Designing a nanobody against a Mur ligase domain

The target was a Mur ligase domain-containing protein from Desulfosarcina, and the sequence used may represent just one domain of it.

Target sequence: MYLKKYHIHFVGIGGIGMSGIAELLLNLGYRVSGSDVKASDITVNLARLGGIIHIGHRAEQIVDADVVVVSSAIDRQNPEVSAARQAAIPVIPRAEM

The binder was a nanobody (VHH) of 118 residues, numbered sequentially along the chain and not by an antibody convention.

Starting sequence: QVQLVETGGGLVQPGGSLKLSCAASGSIGSISYAGWYRQAPGKQRELVATMNRKGRTNSEDSVKGRFTISRDNAKNTVYLQMNSLKPEDTAVYYCNAAFSDPPYRSYWGQGTQVTVSS

Predicted complex (target, then binder):
């Protein structure tokens, strides 16, 4: 069985450990998007690799995601996490990636 | 192949206005994400403003209230209206956009120079 390329959405994409995984997935050809409360050199670098970077957390940003990855710092009440759960999109901690 | 071309840059006095355009070509659907970035000489490229799929916008604090991102999907074009320009806004401005059809990745233009000088 051949898996289609997934859209991985990162909540807190500029955080410790998140950006390294996001960069790896971009280099492997996956579709990557993410959000953070503030843009940084890290998120700019991900955008240069073809990632889609959002400022702020908004529920509509997880539309079309196949999986949502969160760091331990992200609250379960985060609007992107809540939207993913309501849409039955898997929410996975960074460590399980 | 997708190409993004920025236009509308130039020389302007402090307090002036410019409107940048970013025209997309290639058969890829409508614009689903747009971001404007800028890079001043000797500095890292920085994100200035974004627009998500539903047209909701965010901007970096230093430009909030002065810069407005918008799009015209009929023309596959993204705009950045820049008002109340300051010398510190001097930079090359780059368009970053993604589209409604595969592969959904974001693409970059080659940039347009904005110079704010008294």
């Amino acid at each position: 069985m051949y898996l289609k390329k997934y859209h991985i959405h990162f909540v807190g994409i500029g955080g410790i450990g998140m950006s390294g995984i996001a960069e790896l997935l971009l280099n492997l050809g996956y579709r990557v998007s993410g959000s953070d409360v503030k843009a940084s050199d890290i998120t700019v670098n991900l955008a240069r690799l073809g990632g889609i970077i959002h400022i702020g957390h908004r529920a509509e940003q997880i539309v079309d995601a196949d999986v949502v990855v969160v760091s331990s710092a992200i609250d379960r009440q985060n609007p992107e996490v809540s939207a993913a759960r309501q849409a039955a999109i898997p929410v996975i901690p960074r460590a399980e990636m | 192949q997708v190409q993004l071309v920025e236009t509308g840059g130039g020389l302007v006095q402090p307090g002036g206005s410019l409107k940048l355009s970013c025209a997309a070509s290639g058969s890829i659907g409508s614009i689903s994400y747009a971001g404007w970035y800028r890079q001043a000489p000797g500095k890292q490229r920085e994100l200035v403003a974004t627009m998500n799929r539903k047209g909701r916008t965010n901007s970096e604090d230093s430009v909030k209230g002065r810069f407005t991102i918008s799009r015209d999907n009929a023309k596959n074009t993204v705009y950045l209206q820049m008002n109340s320009l300051k010398p510190e806004d001097t930079a090359v401005y780059y368009c970053n956009a993604a589209f409604s059809d595969p592969p959904y990745r974001s693409y970059w233009g080659q940039g347009t120079q904005v110079t704010v000088s008294s």

The site on the target centred on a strand running from I52 to I55. Beside it lay A39 and a helix bearing V44, A47 and R48. A polar patch included R58, E60 and Q61, and further residues bordered the site: H7 and R31 in strands, V63 and D64 in a loop. The starting nanobody laid its Y33 on the central strand, met the helix with framework residues and turned CDR2 toward the polar patch.

All the structures and binding effects described here came from computation, and none was measured. Each variant was made from, and compared with, the best design up to that point, called the template.

1. Y104→S, in CDR3, gave a better predicted binder. The tyrosine had rested against the target's R31, and the much smaller serine kept that contact. Two hydrogen bonds appeared elsewhere, from the backbone of binder P103 to target R31 and from binder N58 to target R58. Removing the ring may have let the loop settle more comfortably. This variant became the template.

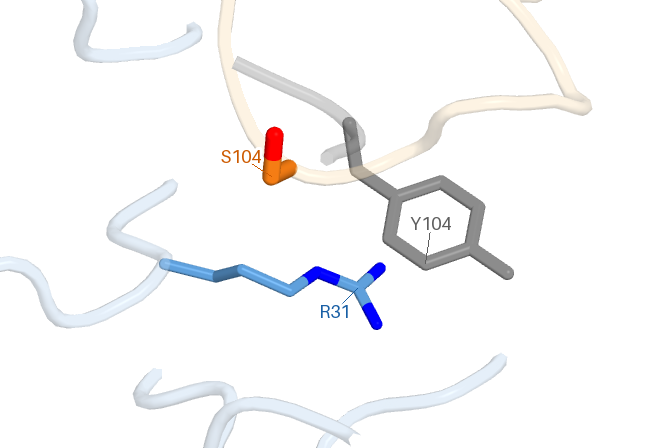
Y104→S beside target R31, with the old side chain in gray, the new one in orange and target residues in blue. Only one of the repeated predictions is pictured each time, with dashes for its possible hydrogen bonds; a bond that most other predictions lack is treated as absent in the text.

2. With Y33→H in CDR1 and R56→Y and N58→L in CDR2, the nanobody was a far poorer predicted binder. It could no longer be placed reliably on the target. Y33 had covered target I52, I53 and H54 and hydrogen bonded to the I53 backbone, R56 had formed a salt bridge with target E60, and N58 had hydrogen bonded to target R58. All three polar links were put at risk together, so no single mutation could be blamed.

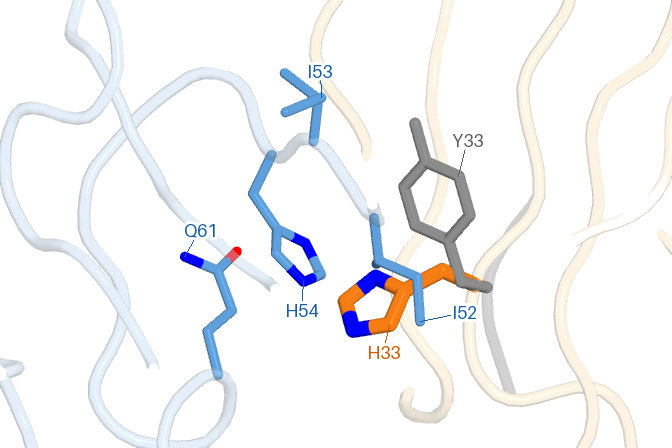
Y33→H overlaid on the template's pose, with target I52, I53, H54 and Q61.

3. R56→I and N58→K in CDR2, together with R105→K in CDR3, also produced a far poorer predicted binder. Its position on the target was uncertain. Isoleucine could not replace the salt bridge from R56 to target E60, and lysine brought a positive charge to where N58 had bonded with the target's positive R58. Either might have mattered, as might the milder change at R105, which had touched target G50.

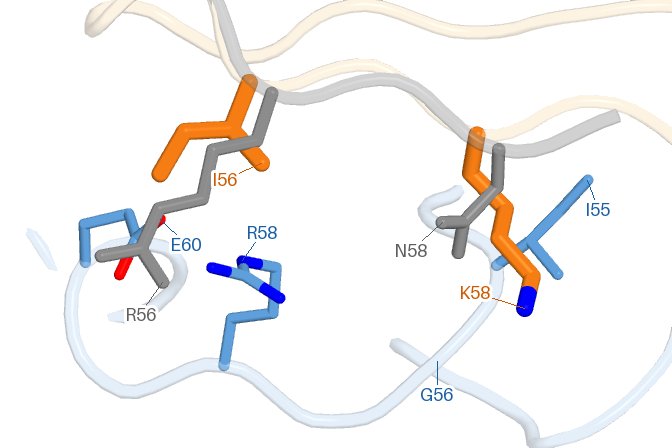
R56→I and N58→K near target I55, R58 and E60.

4. Combining K54→G and R56→H in CDR2 with P102→E in CDR3 yielded a better predicted binder. K54 had lain against target E60, which glycine only grazed. R56 had paired with E60 at the price of sitting near the like charge of target R58, whereas histidine, usually neutral, hydrogen bonded to both. P102 had made no lasting contact, and glutamate formed a salt bridge with target R31.

Elsewhere, binder N52, P103 and S104 gained contacts with target Q61, D64 and H7, respectively. Binder Q44 and A98 lost their packing on target D41 and I52, and binder N58 lost its bond to target R58. A better match of charges plausibly outweighed these losses, though the credit could not be divided among the mutations. All three were carried into the new template.

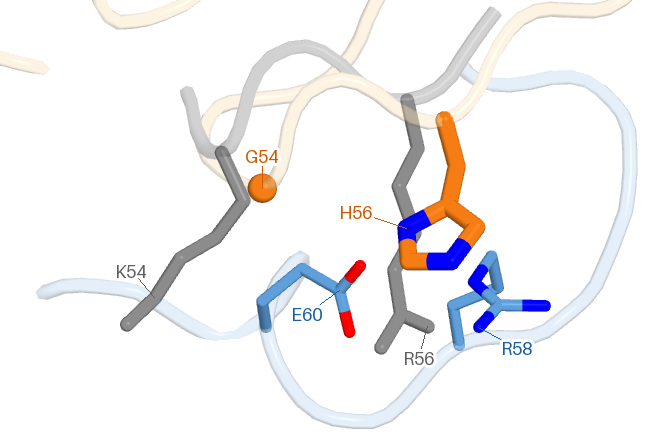
R56→H and K54→G beside target R58 and E60.

5. The single CDR2 mutation N52→K made a much poorer predicted binder. No dependable pose emerged. The asparagine had fitted against target E60 and Q61 and hydrogen bonded to both. Lysine might seem a natural partner for a glutamate, but it is longer and cannot accept a hydrogen bond through its side chain. The fit of the short amide probably mattered more than an opposite charge.

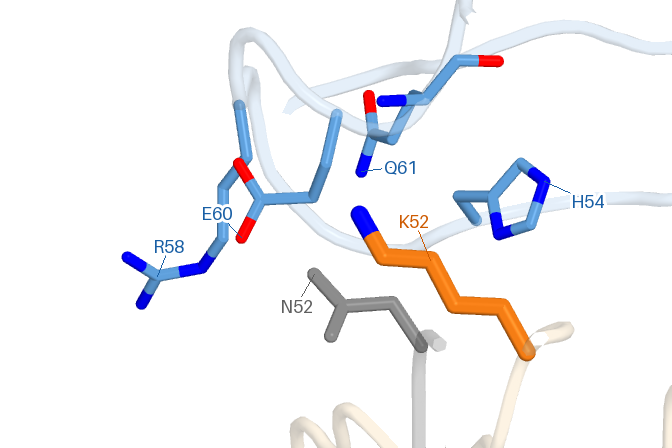
N52→K among target H54, R58, E60 and Q61.

6. Y33→P left the nanobody a far poorer predicted binder. The modelled complex was unreliable. Proline offered neither the broad ring that had covered target I52 to H54 nor a hydroxyl for the I53 backbone, and it may also have distorted CDR1.

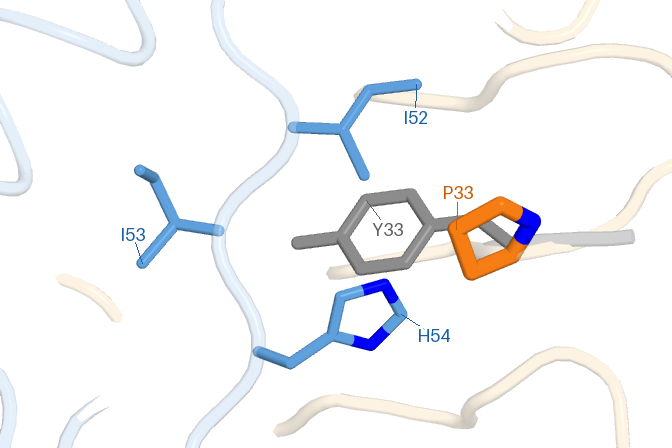
Y33→P superimposed on the template's pose, beside target I52, I53 and H54.

7. Y33→V, H56→A and the CDR3 mutation A98→L together gave a far poorer predicted binder. Again the nanobody had no well-defined position. Valine shortened the side chain on the target's central strand, and alanine removed the group that had bonded to target R58 and E60. A98 had only brushed target I52, but any benefit from a larger leucine could not be judged in this company.

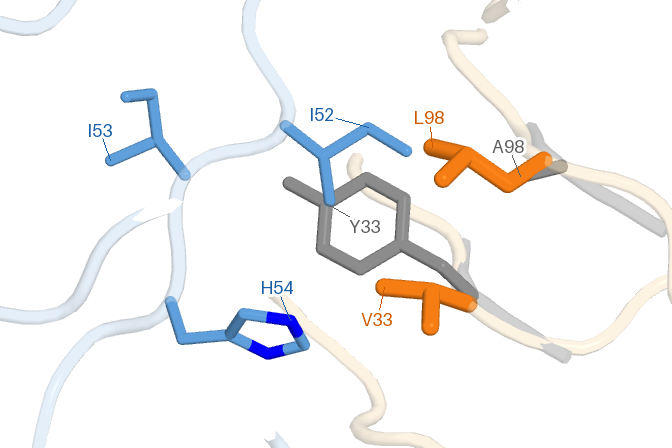
Y33→V and A98→L in the template's pose, near target I52, I53 and H54.

8. The CDR2 variant carrying N52→H, R53→H and H56→Y was a much poorer predicted binder. Its docking was uncertain. N52 and H56 had shared the hydrogen bonds to target R58, E60 and Q61, while R53 had leaned on target E60 and V63. The replacements could still form hydrogen bonds in principle, but their rigid rings may not have suited the spacing of this patch.

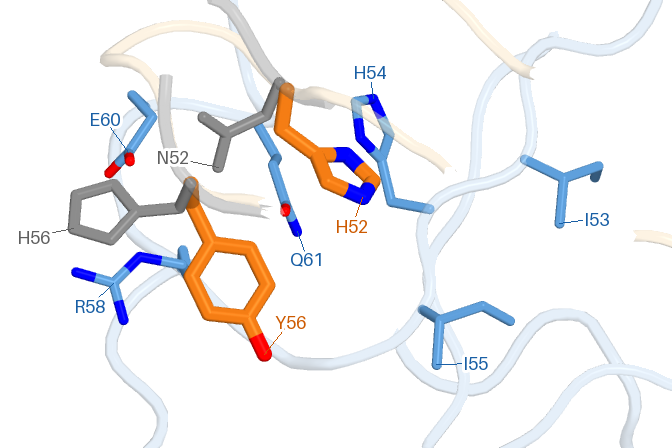
N52→H and H56→Y overlaid on the template's pose, with target H54, R58, E60 and Q61.

9. Y33→W alone made a far poorer predicted binder. No trustworthy complex was found. Tryptophan is aromatic like tyrosine, but it is wider and carries its hydrogen-bond donor in a different place. The result suggested that target I52 to H54 needed a particular shape and a well-placed donor, beyond simply a large ring.

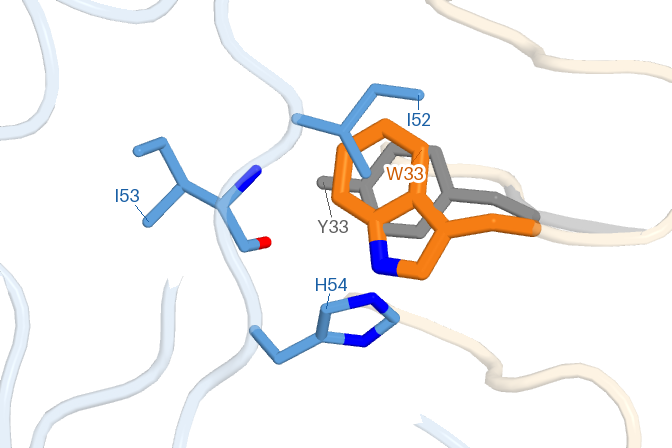
Y33→W placed in the template's pose, against target I52, I53 and H54.

10. After S104→F, the nanobody was a far poorer predicted binder. Phenylalanine touched target H7 and R31 just as serine had, but the pose shifted, and binder R53 and P103 lost their contacts with target E60 and D64. Together with the earlier gain from removing tyrosine, this suggested that a ring here was accommodated at the expense of the wider interface.

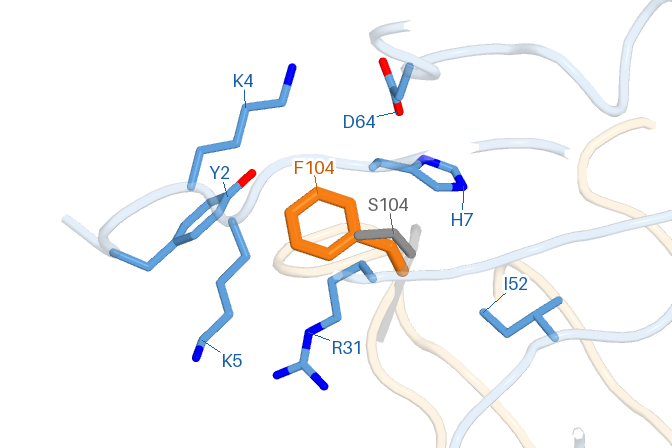
S104→F near target H7, R31, I52 and D64.

11. G54→E resulted in a much poorer predicted binder. The nanobody lacked a convincing placement. Glycine had sat at the fringe of target E60, and glutamate would have brought a second negative charge there. Since earlier templates had tolerated lysine at this position, repulsion seemed a likelier cause than size alone.

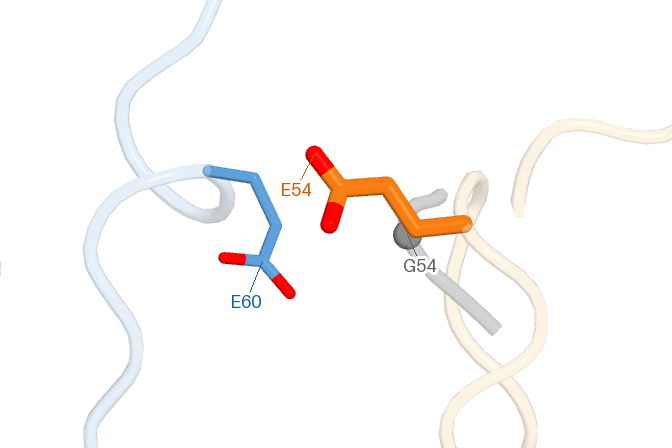
G54→E next to target E60.

12. Y33→M, N52→Y and S104→I made a far poorer predicted binder. This variant adopted a different pose altogether. M33 lay on target V44, N45 and R48 instead of the central strand, and Y52 kept no steady contact where asparagine had held target E60 and Q61. I104 left target H7 and R31 for A47 and I55, forming a backbone hydrogen bond with I53. These new contacts evidently did not make up for the old ones.

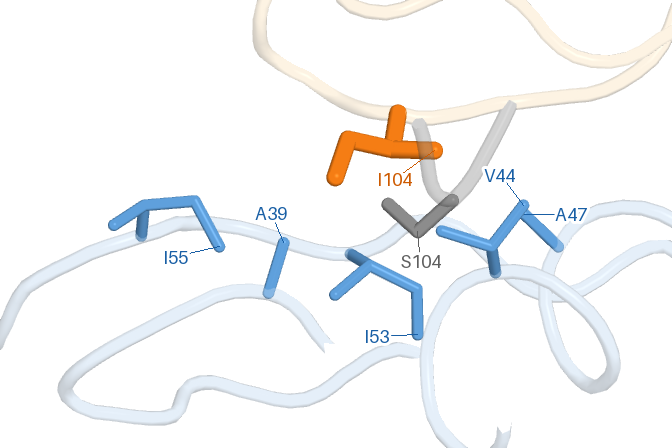
S104→I with the template laid onto the variant's pose, near target A39, V44, A47, I53 and I55.

13. With H56→D as its only mutation, the nanobody was a far poorer predicted binder. Its pose could not be established. Histidine had bonded to both the positive R58 and the negative E60 of the target. Aspartate might attract the first, but it would repel the second and had no side-chain donor to offer it. Arginine had been workable here, which also pointed to a need to satisfy E60.

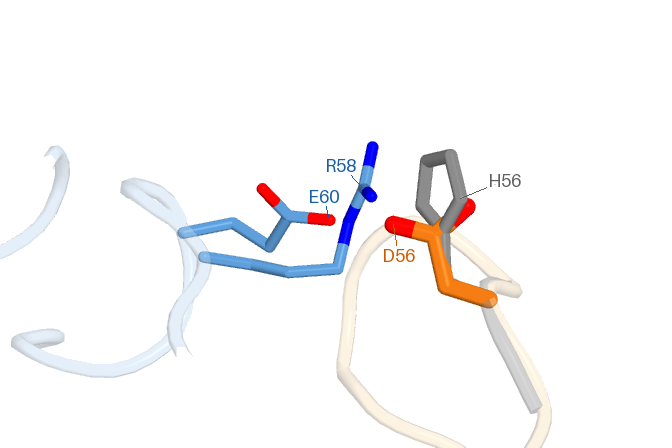
H56→D superimposed on the template's pose, beside target R58 and E60.

14. The combination of Y33→L, N52→Y and N58→V was a much poorer predicted binder. No clear binding mode remained. Leucine and valine lacked the polar groups with which Y33 and N58 had bonded to the backbone of target I53 and I55, and tyrosine replaced the compact amide at target E60 and Q61. The strand's greasy side chains might invite hydrophobic partners, but its backbone probably needed polar ones too.

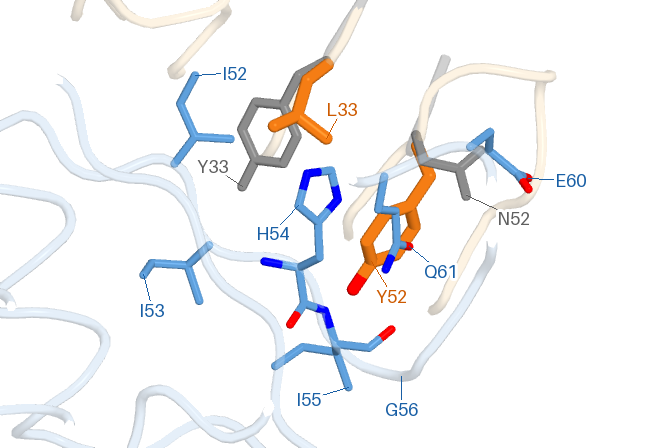
N52→Y and Y33→L in the template's pose, with target I52 to G56, E60 and Q61.

15. Y33→F, N58→D and E102→D gave a far poorer predicted binder. Conservative as each looked, the complex became uncertain. Phenylalanine lacked the hydroxyl for the backbone of target I53, aspartate at 58 lacked the amide donor that may have served target I55, and aspartate at 102 had less reach toward target R31. Because they came together, the variant did not isolate the value of the hydroxyl.

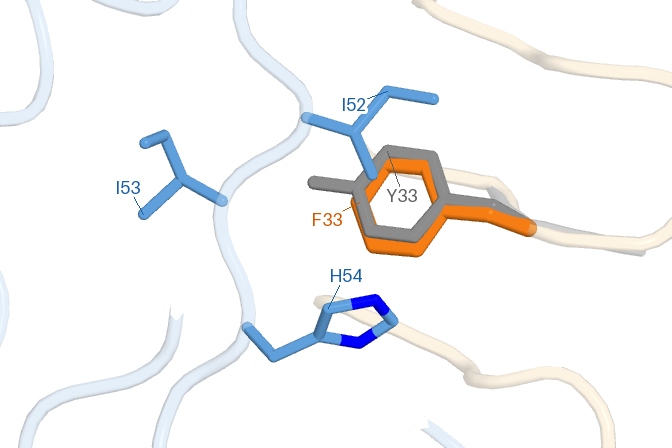
Y33→F overlaid on the template's pose, beside target I52, I53 and H54.

16. A much poorer predicted binder came from T50→I and R53→I in CDR2 plus S104→K. It found no reliable seat on the target. T50 had made only glancing contact with target I53 and I55. Isoleucine at 53 removed a positive charge beside target E60, while lysine at 104 added length and a positive charge beside target R31. Either change in charge could have contributed.

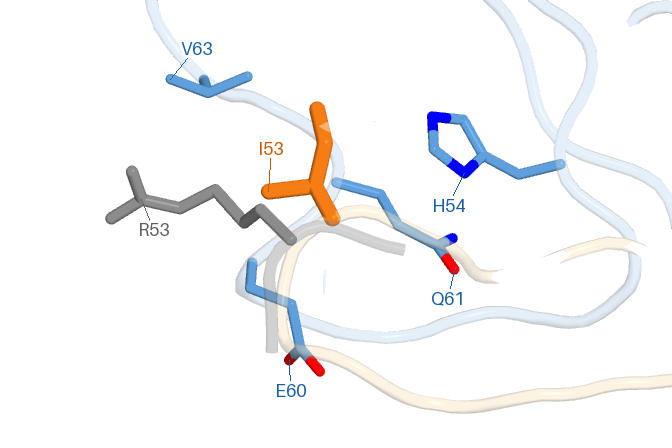
R53→I placed in the template's pose, near target H54, E60, Q61 and V63.

17. R105→F produced a far poorer predicted binder. The arginine had lain against target R31 despite their like charges. Phenylalanine removed that repulsion but made no stable contact, and the pose shifted. The arginine's packing, or its part in shaping CDR3, may have been worth more than the repulsion cost, although the contacts did not settle the cause.

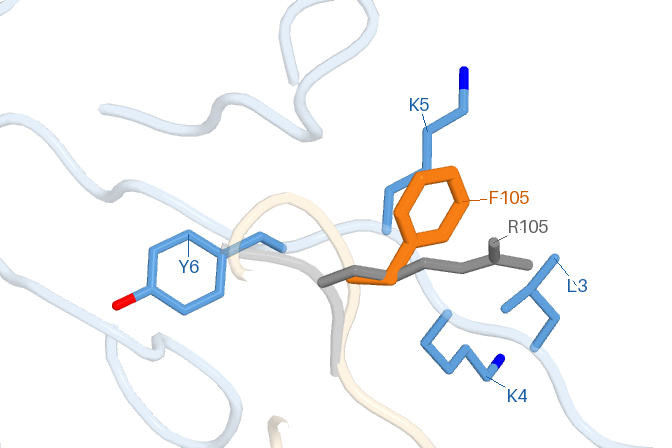
R105→F with the template laid onto the variant's pose, near target L3, K4, K5 and Y6.

18. With Y33→W, N52→P and N58→E, the nanobody was a far poorer predicted binder. Its placement was doubtful. Tryptophan at 33 had already been damaging alone. In addition, proline could not supply the hydrogen bonds from N52 to target E60 and Q61, and glutamate replaced the neutral amide that had bonded to the backbone of target I55.

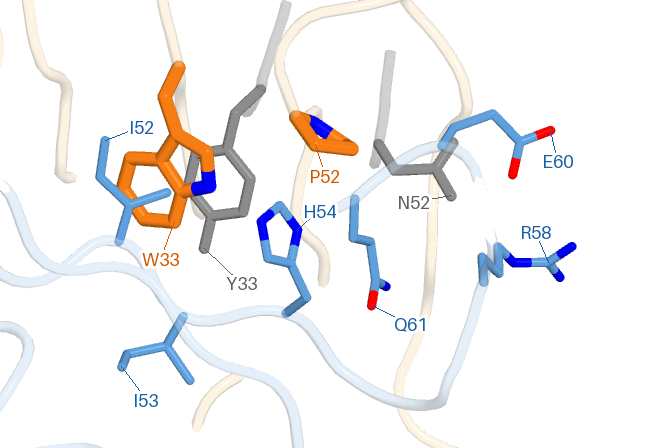
Y33→W and N52→P with target I52, I53, H54, R58, E60 and Q61.

19. H56→M, N58→I and S104→Q made a much poorer predicted binder. The complex was poorly defined. The first two mutations put hydrophobic side chains where the template had hydrogen bonded to target R58, E60 and the I55 backbone, and glutamine lengthened the residue beside target H7 and R31. Lost bonding and crowding were both plausible causes.

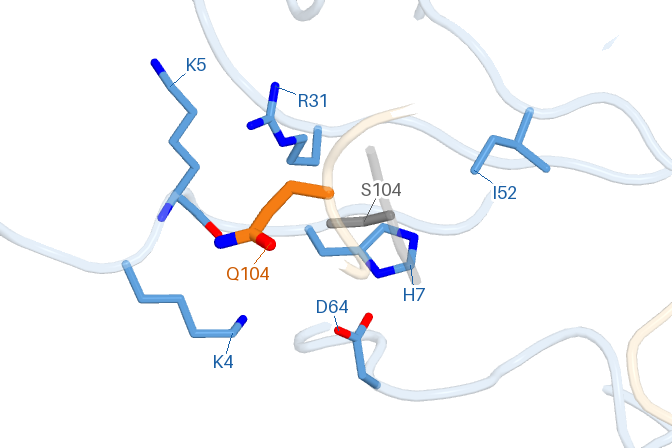
S104→Q superimposed on the template's pose, near target H7, R31, I52 and D64.

The best design overall was variant 4, which carried Y104→S, K54→G, R56→H and P102→E. It was a far better predicted binder than the starting nanobody, and its interface was modelled with confidence.

Final sequence: QVQLVETGGGLVQPGGSLKLSCAASGSIGSISYAGWYRQAPGKQRELVATMNRGGHTNSEDSVKGRFTISRDNAKNTVYLQMNSLKPEDTAVYYCNAAFSDEPSRSYWGQGTQVTVSS

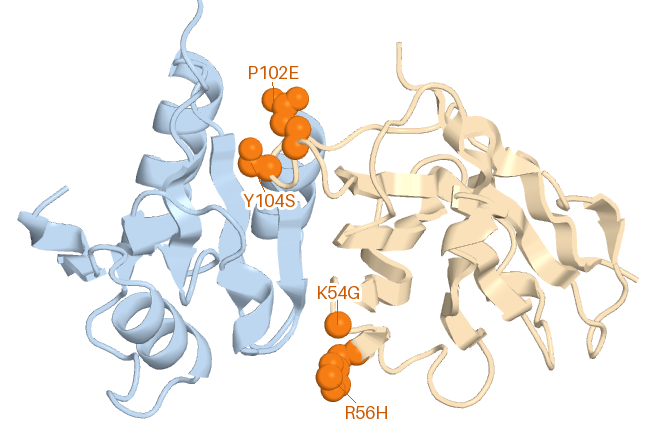
The whole final complex, with the target in pale blue, the binder in pale orange and the side chains that differ from the start as orange spheres.

At the target's central strand, the predictions favored partners that both covered the side chains and bonded to the backbone: binder Y33 at I52 to H54, and binder N58 at I55. Every variant that replaced either was a far poorer predicted binder, though only Y33 was tested alone. Framework residues Y37, R45, L47 and W108 supplied packing against target A39, V44 and A47, and were never varied.

At target R58, E60 and Q61, the predictions favored compact side chains able to donate and accept hydrogen bonds, namely binder N52 and H56, with R53 and G54 alongside. Near target R31, they favored a small serine at binder position 104 and the retention of R105, while E102, never tested alone, added a salt bridge. The changes to avoid, on the same computed evidence, were replacing Y33, putting lysine at 52, placing acids at 54 or 56 beside the target's E60, and introducing a bulky ring at 104 or 105.